How do you grip a patch of leucines and isoleucines when it is ringed by lysines and glutamates? A binder has to cover the greasy middle while leaving the charges either a partner or access to water. That is the problem on this helical face of our target, a WXG100 family type VII secretion target protein from Eubacteriales.

Here is the target's sequence: MAQIIASTKEISNKRESLIVLSNSLKNKISLLETLGNSLNSMWEGAAKEKYVKQLKTDISKMRNLLKTILEFILILEKIIAIYNKAEKKNEATAVS

And here is our starting nanobody: EVQLVESGGGLVQPGGSLTLSCAASGFTFSDARMAWYRQAPGKKRELVAGILSSGNAFYMDSVKGRFTISRDNAKNSVYLQMNSLRAEDTAVYYCAAYIVDIDSDDNRLVYWGQGTLVTVSS

A model of the two together, with the target as the first chain:
Amino acid sequence: MAQIIASTKEISNKRESLIVLSNSLKNKISLLETLGNSLNSMWEGAAKEKYVKQLKTDISKMRNLLKTILEFILILEKIIAIYNKAEKKNEATAVS
Amino acid sequence: EVQLVESGGGLVQPGGSLTLSCAASGFTFSDARMAWYRQAPGKKRELVAGILSSGNAFYMDSVKGRFTISRDNAKNSVYLQMNSLRAEDTAVYYCAAYIVDIDSDDNRLVYWGQGTLVTVSS
Repeated sequence: MAQIIASTKEISNKRESLIVLSNSLKNKISLLETLGNSLNSMWEGAAKEKYVKQLKTDISKMRNLLKTILEFILILEKIIAIYNKAEKKNEATAVS
Repeated sequence: EVQLVESGGGLVQPGGSLTLSCAASGFTFSDARMAWYRQAPGKKRELVAGILSSGNAFYMDSVKGRFTISRDNAKNSVYLQMNSLRAEDTAVYYCAAYIVDIDSDDNRLVYWGQGTLVTVSS
């Protein structure tokens, strides 16, 4: 079952990639919040209100994406555990 | 600061039951994904069960039908009801939270409690 072993490795690699992306997204959210606070302190008027509103909406979307990625990571933990158990069973059968 | 505190472990006979609890603080619990892991001596930590923020739960085959994971968002707590316990269920059980703390320098995505010992022995 060489294909099963490779698929487990690929799933693990994608889980690690999602961890890296999650941390990158966290850092971008933090940066955007800092920039938004700086702009809010320097601007007055209706044009600022529209820009700040759009920025808050975009930050909210990024936070929701981060939540979704965390759910995928946990689901991938389940899938990896299932495949590792199946791989151990196949190894035992092949040796015997 | 994220804190997870497990309790409810102890000594129980085979076929017995225990309820583990995990009290959570330092994050928005209702949005979190929670899981129980266990680690027997000399073995790798393994996933036991998980529960999504929606309340949807999943179980590994070794515990399906015997264990139930649940959450109480009003009490910021997750539970593991363990029935029909077997000697092979003996382990330290860990509560895990899958979260990102945007206000922290910490890049961890999974936070762990200190664990609670379950011993199944006649």

Every structure and every verdict on binding here is computed rather than measured. Numbering runs sequentially along each chain, with no antibody scheme.

At the outset, the binder's CDR3 loop covers the patch with Tyr98, Val100, Ile102 and Leu109, while CDR1, CDR2 and the framework line the target helix running through Lys67 to Ala81. Each candidate is built from, and compared with, the best design so far, the incumbent.

Here's what R33K with L109Y does to this binder: it sharply lowers predicted affinity. In the incumbent, Arg33 lies against target Leu70, Glu71 and Leu74, and Leu109 against Ile19, Ser22 and Leu70. Tyrosine may be too bulky there, but the candidate has no reliable pose, and we can't separate the swaps.

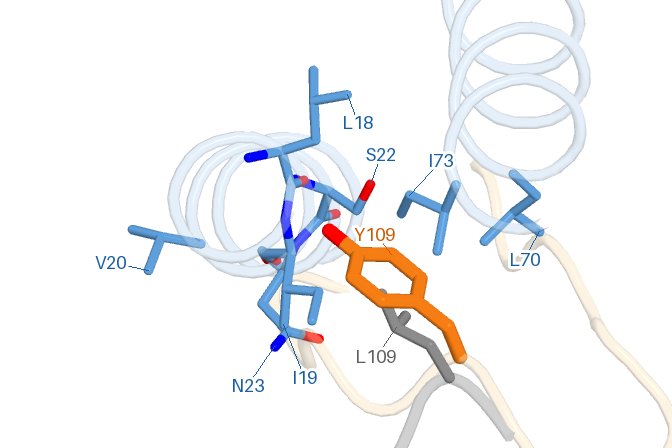
L109Y laid onto the incumbent's pose near target Ile19, Ser22 and Leu70, with the old side chain gray, the new one orange and target residues blue. Only one of the repeated predictions is pictured each time, with dashes for its possible hydrogen bonds; the discussion ignores those that don't recur across predictions.

Next, D31W with N107H: a large predicted regression from the incumbent. Binder Asp31 has a salt bridge to target Lys67, and Asn107 hydrogen-bonds to target Asn23 and Lys26. Tryptophan can't supply that charge, and histidine may not reproduce the amide's geometry.

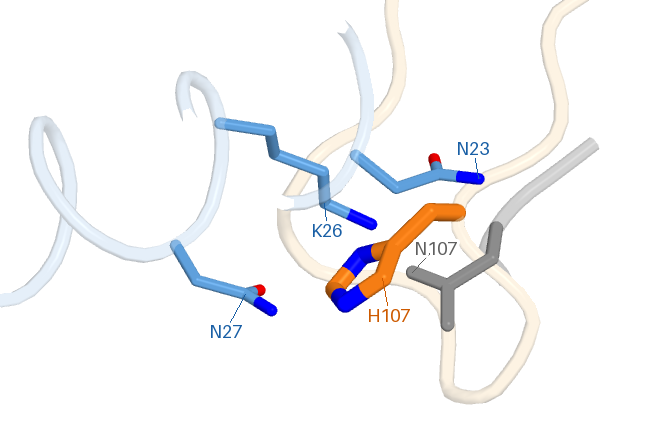
N107H laid onto the incumbent's pose, with target Asn23, Lys26 and Asn27.

With S53R in place, the binder is predicted to underperform the incumbent. Its Ser53, in CDR2, hydrogen-bonds to target Glu71. Arginine offers a complementary charge but is perhaps too long for the gap, and its placement is uncertain.

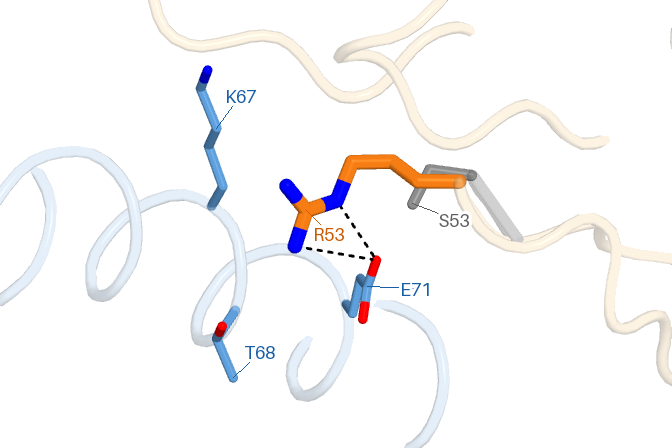
S53R beside target Lys67, Thr68 and Glu71.

According to the model, Y98R with L109W greatly decreases binding. Binder Tyr98 covers target Ile73 and Leu74, an unpromising place for a charge, and tryptophan may crowd the spot Leu109 fills. Either could be responsible.

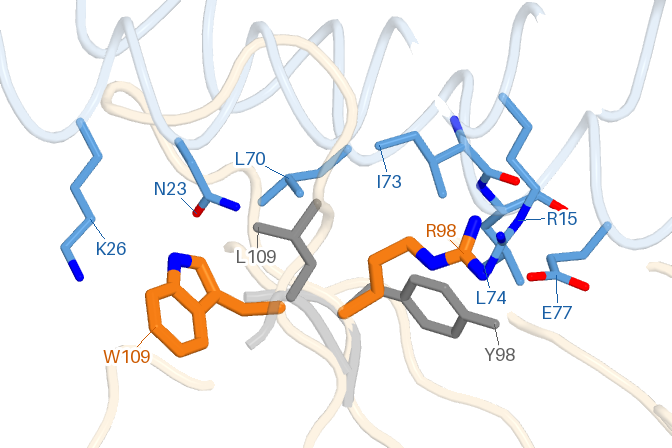
L109W and Y98R laid onto the incumbent's pose, near target Leu70, Ile73 and Leu74.

Here's what I99W does: it raises predicted affinity. Old or new, this CDR3 residue only grazes target Leu70, so direct contact doesn't explain the gain. Elsewhere, binder Tyr37 picks up a hydrogen bond to target Glu77, suggesting an indirect effect on how the binder sits. This becomes the incumbent.

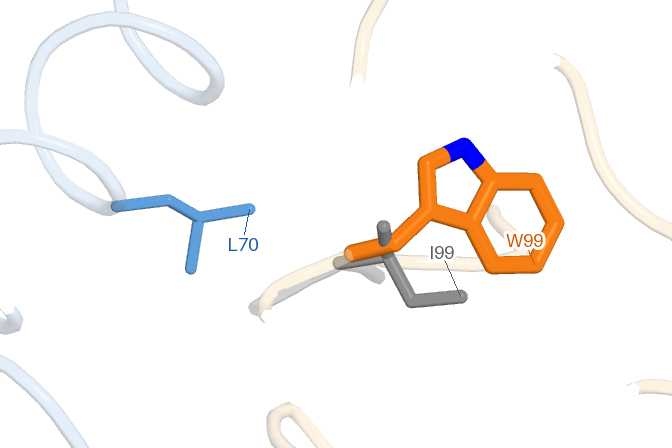
I99W beside target Leu70.

Now F58Q with Y98H: a steep regression in modelled binding. The binder's Phe58 rests on target Leu74 and Lys78, and its Tyr98 also meets Leu74. Both replacements are more polar, and probably cover that leucine poorly.

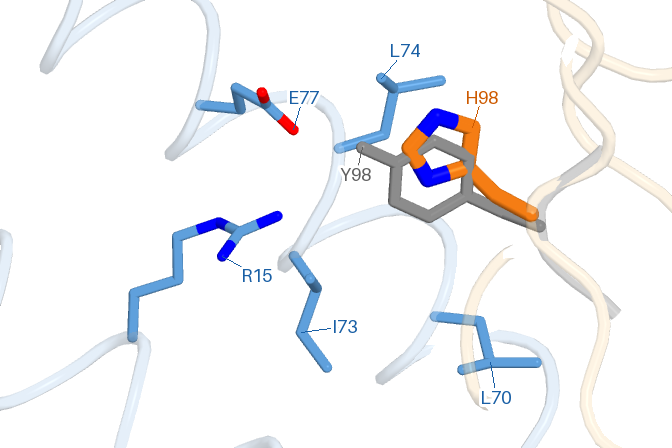
Y98H laid onto the incumbent's pose, near target Ile73, Leu74 and Glu77.

With W99G and S104P in place, predicted binding falls far below the incumbent's. Binder Trp99 hardly reaches the target, while Ser104 makes a backbone hydrogen bond to target Lys26. Glycine loosens a backbone and proline restricts it, so either might reshape CDR3.

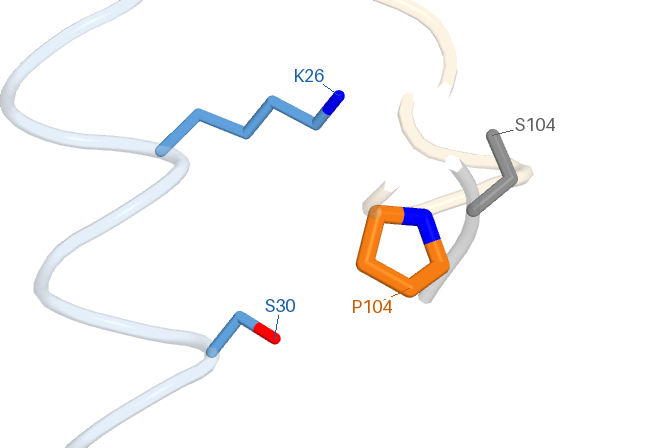
S104P laid onto the incumbent's pose, with target Lys26 and Ser30.

According to the model, D101K greatly decreases this incumbent's binding. Asp101, in CDR3, only brushes target Lys26, and no dependable pose emerges with lysine. The contacts leave this drop unexplained.

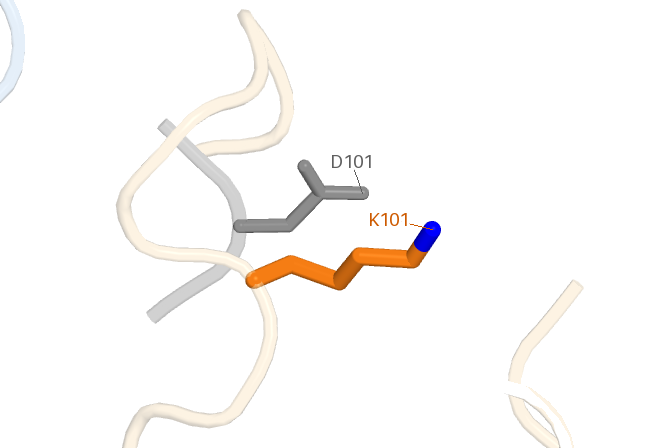
D101K, with no target residue close enough to draw.

Here's what L52Y does: it cuts predicted affinity sharply. Leu52, in CDR2, just skims target Leu74. A larger, rigid ring might not fit, though without a trustworthy pose that's conjecture.

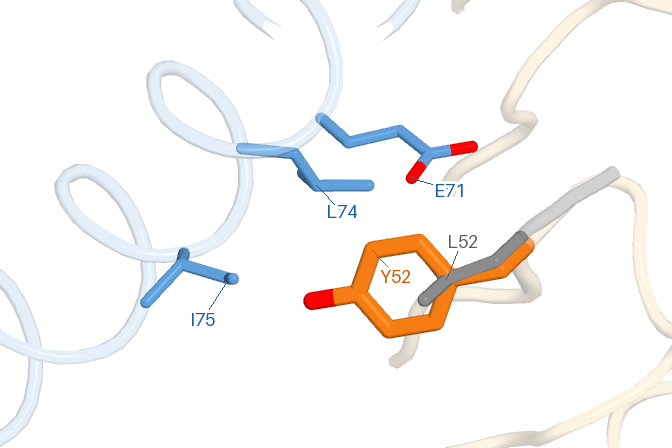
L52Y beside target Glu71, Leu74 and Ile75.

Next, F58Y with D105S: a large predicted step backward. One swap adds a hydroxyl to the ring lying on target Leu74 and Lys78; the other removes a CDR3 charge in marginal contact with target Lys26. We can't tell which matters.

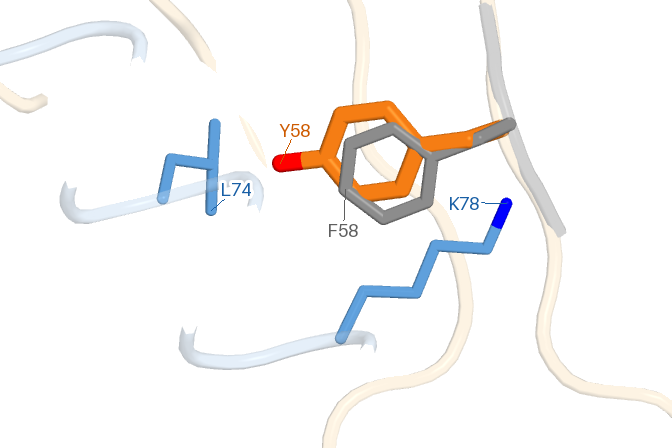
F58Y laid onto the incumbent's pose, with target Leu74 and Lys78.

With D31Y and Y98A in place, the binder is expected to trail the incumbent badly. It gives up both the charge that pairs with target Lys67 and the ring covering Ile73 and Leu74. Alanine probably leaves that hydrophobic surface bare.

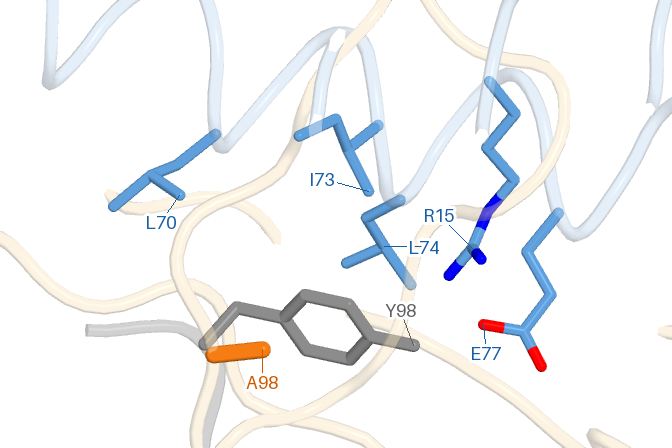
Y98A laid onto the incumbent's pose, near target Leu70, Ile73 and Leu74.

In the model, F58Y with D101Y greatly decreases binding. The ring over target Leu74 and Lys78 again gains a hydroxyl, while binder Asp101 has little contact to lose. Burying that hydroxyl may be costly, but neither candidate tests it alone.

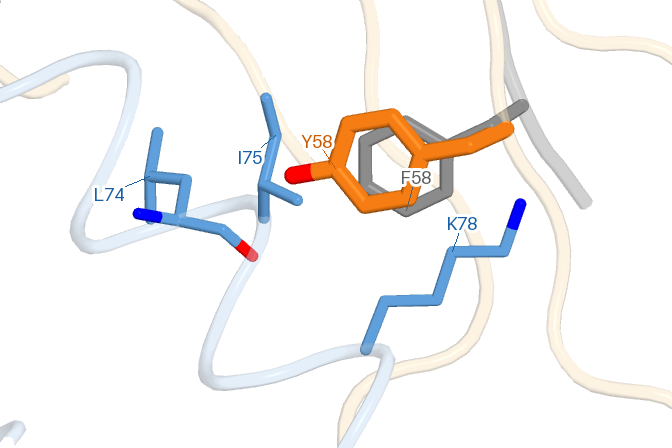
F58Y beside target Leu74, Ile75 and Lys78.

Here's what W99F does: it lowers predicted affinity. Binder Trp99 scarcely meets target Leu70, and the phenylalanine candidate can't be placed reliably. Perhaps the large indole supports the loop in a way smaller side chains don't.

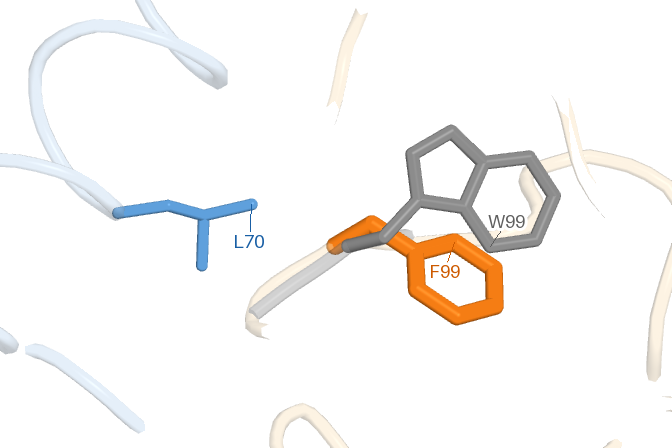
W99F beside target Leu70.

Now D31W with D101Y: a major predicted regression. Two binder aspartates, one paired with target Lys67 and one at the fringe of Lys26, become bulky aromatics. Added bulk or lost charge could each contribute.

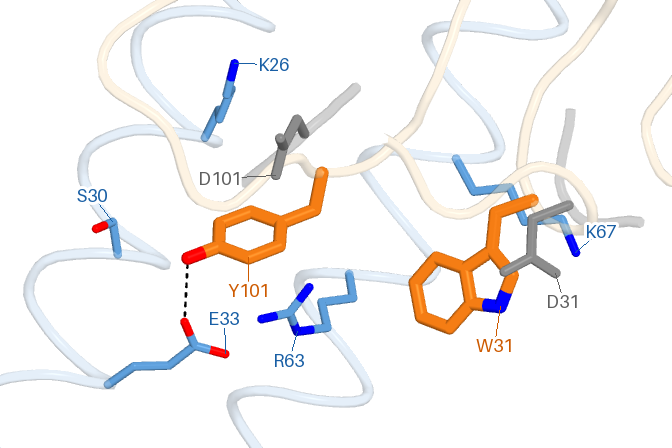
D31W and D101Y with target Lys26, Ser30, Glu33, Arg63 and Lys67.

With R33A in place, the binder is predicted to outbind the incumbent by a wide margin. In CDR1, Arg33 lies across target Leu70, Glu71 and Leu74, whereas alanine only grazes the latter two. Binder Ser53 gains a backbone hydrogen bond to Glu71. Meanwhile, binder Asp31 loses its salt bridge, Tyr37 its bond to target Glu77, and Asn107 its backbone bond to target Asn23.

How can giving up contacts help? Plausibly, a long charged side chain is costly to bury against leucines, and trimming it lets CDR2 settle closer. This is our new incumbent, carrying I99W and R33A.

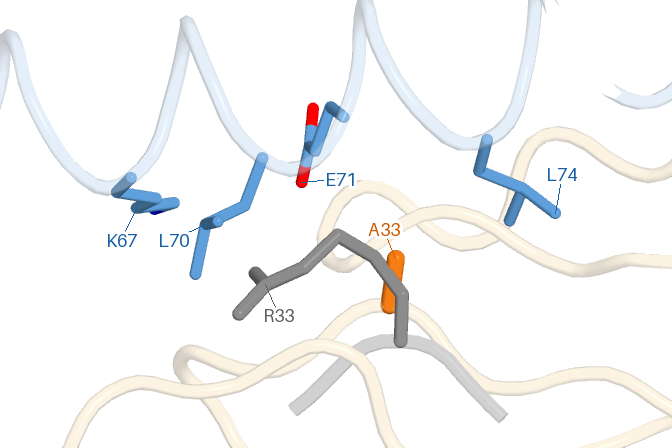
R33A beside target Lys67, Leu70, Glu71 and Leu74.

According to the model, L52I with N107Y greatly decreases binding. Binder Leu52 now rests on target Glu71, but isoleucine meets Thr68 and Phe72 instead. Binder Asn107 touches target Asn23 and hydrogen-bonds to Lys26, whereas tyrosine finds no lasting partner. Together, these changes suggest a shifted binder.

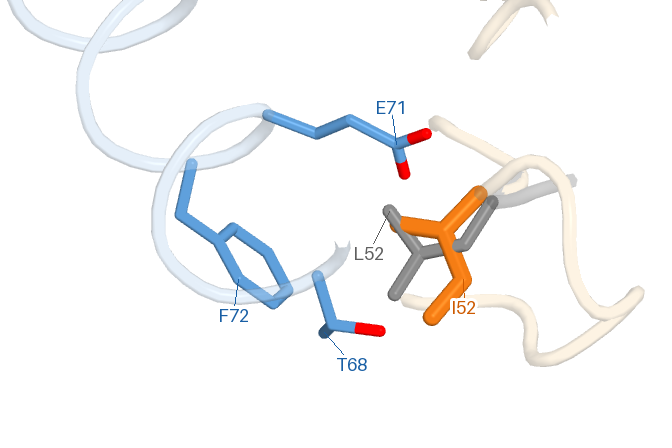
L52I with target Thr68, Glu71 and Phe72, the old binder laid onto the new pose.

Here's what Y98F with D106N does: it leaves predicted affinity about the same. Binder Phe98 keeps target Leu74 but drops Ile73, and Asn106 preserves the backbone bond to target Lys26, which apparently needs no side-chain charge. Elsewhere, binder Ala35 meets Leu74, Tyr37 regains Glu77, and Ile102 trades target Leu66 for Lys26. The incumbent stays.

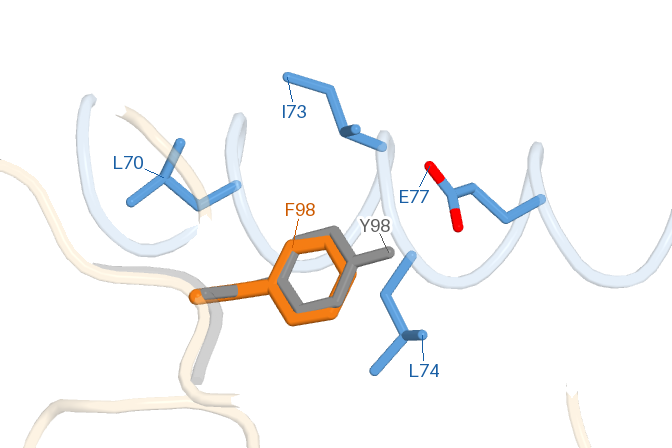
Y98F beside target Leu70, Ile73, Leu74 and Glu77.

Next, D101K with L109I: a predicted improvement on the incumbent. Binder Lys101, like the aspartate, only brushes target Lys26. Ile109 keeps target Ile19 and Leu70 but lets go of Ser22, so its contacts are now all hydrophobic. Binder Asp103 gains a hydrogen bond to target Ser30, Ala35 meets target Leu74, and Ile102 trades target Leu66 for Lys26.

Remember that D101K alone fares badly in the Arg33 background. Either R33A changes its effect, or isoleucine compensates, or both; we can't assign the credit. Both swaps go forward.

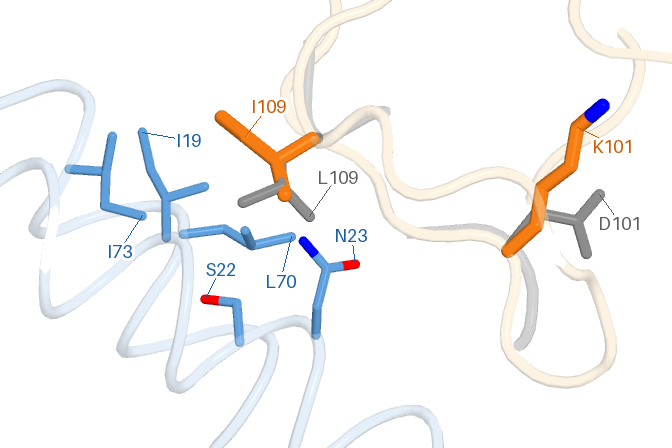
L109I and D101K, with target Ile19, Ser22, Asn23, Leu70 and Ile73.

With S104Y in place, the binder is predicted to roughly match the incumbent. Tyrosine leans on target Asn27 and gives up serine's backbone bond to Lys26. Binder Asp103 forms its own backbone bond to that lysine while releasing target Ser30. The trades seem to cancel, and the swap isn't kept.

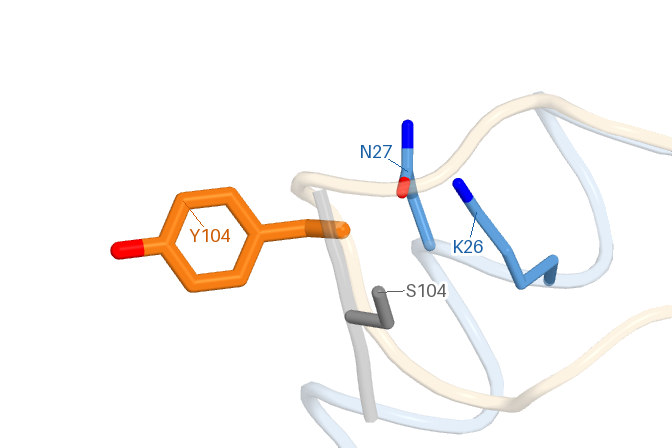
S104Y beside target Lys26 and Asn27.

So the best design carries R33A, I99W, D101K and L109I. It has a confidently modelled interface and is predicted to bind far better than the start.

Here is its sequence: EVQLVESGGGLVQPGGSLTLSCAASGFTFSDAAMAWYRQAPGKKRELVAGILSSGNAFYMDSVKGRFTISRDNAKNSVYLQMNSLRAEDTAVYYCAAYWVKIDSDDNRIVYWGQGTLVTVSS

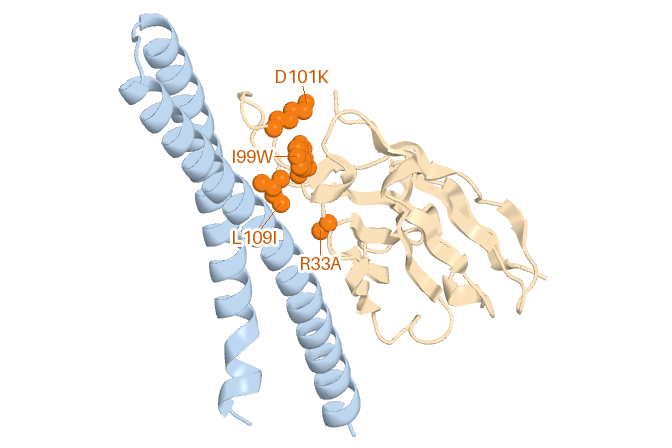
The whole final complex, target pale blue and binder pale orange, with side chains that differ from the start as orange spheres.

What does this target want? The predictions favor hydrophobic cover in the middle: binder Phe58 and a tyrosine or phenylalanine at 98 over target Leu74, Val100 over target Leu66 and Leu70, Ile102 on target Ile29, and an aliphatic residue at 109 against target Ile19. The binder's framework Leu47 and Met60 extend that cover around target Lys78.

At the rim, they favor compact hydrogen-bonding groups: binder Ser53 for target Lys67 and Glu71, Asn107 for target Asn23 and Lys26, and CDR3 backbone for that same lysine. They also prefer a small residue at binder position 33, leucine at 52, and tryptophan at 99 despite its scant contact.

They argue against arginine at 33 or 53 and tyrosine at 52. Less certainly, since those swaps come in pairs, they disfavor rings at 107 or 109, added polarity at 58, small or strongly polar residues at 98, and glycine at 99 or proline at 104. On this surface, the predictions suggest, a comfortable fit over the leucines can be worth more than a salt bridge at the edge.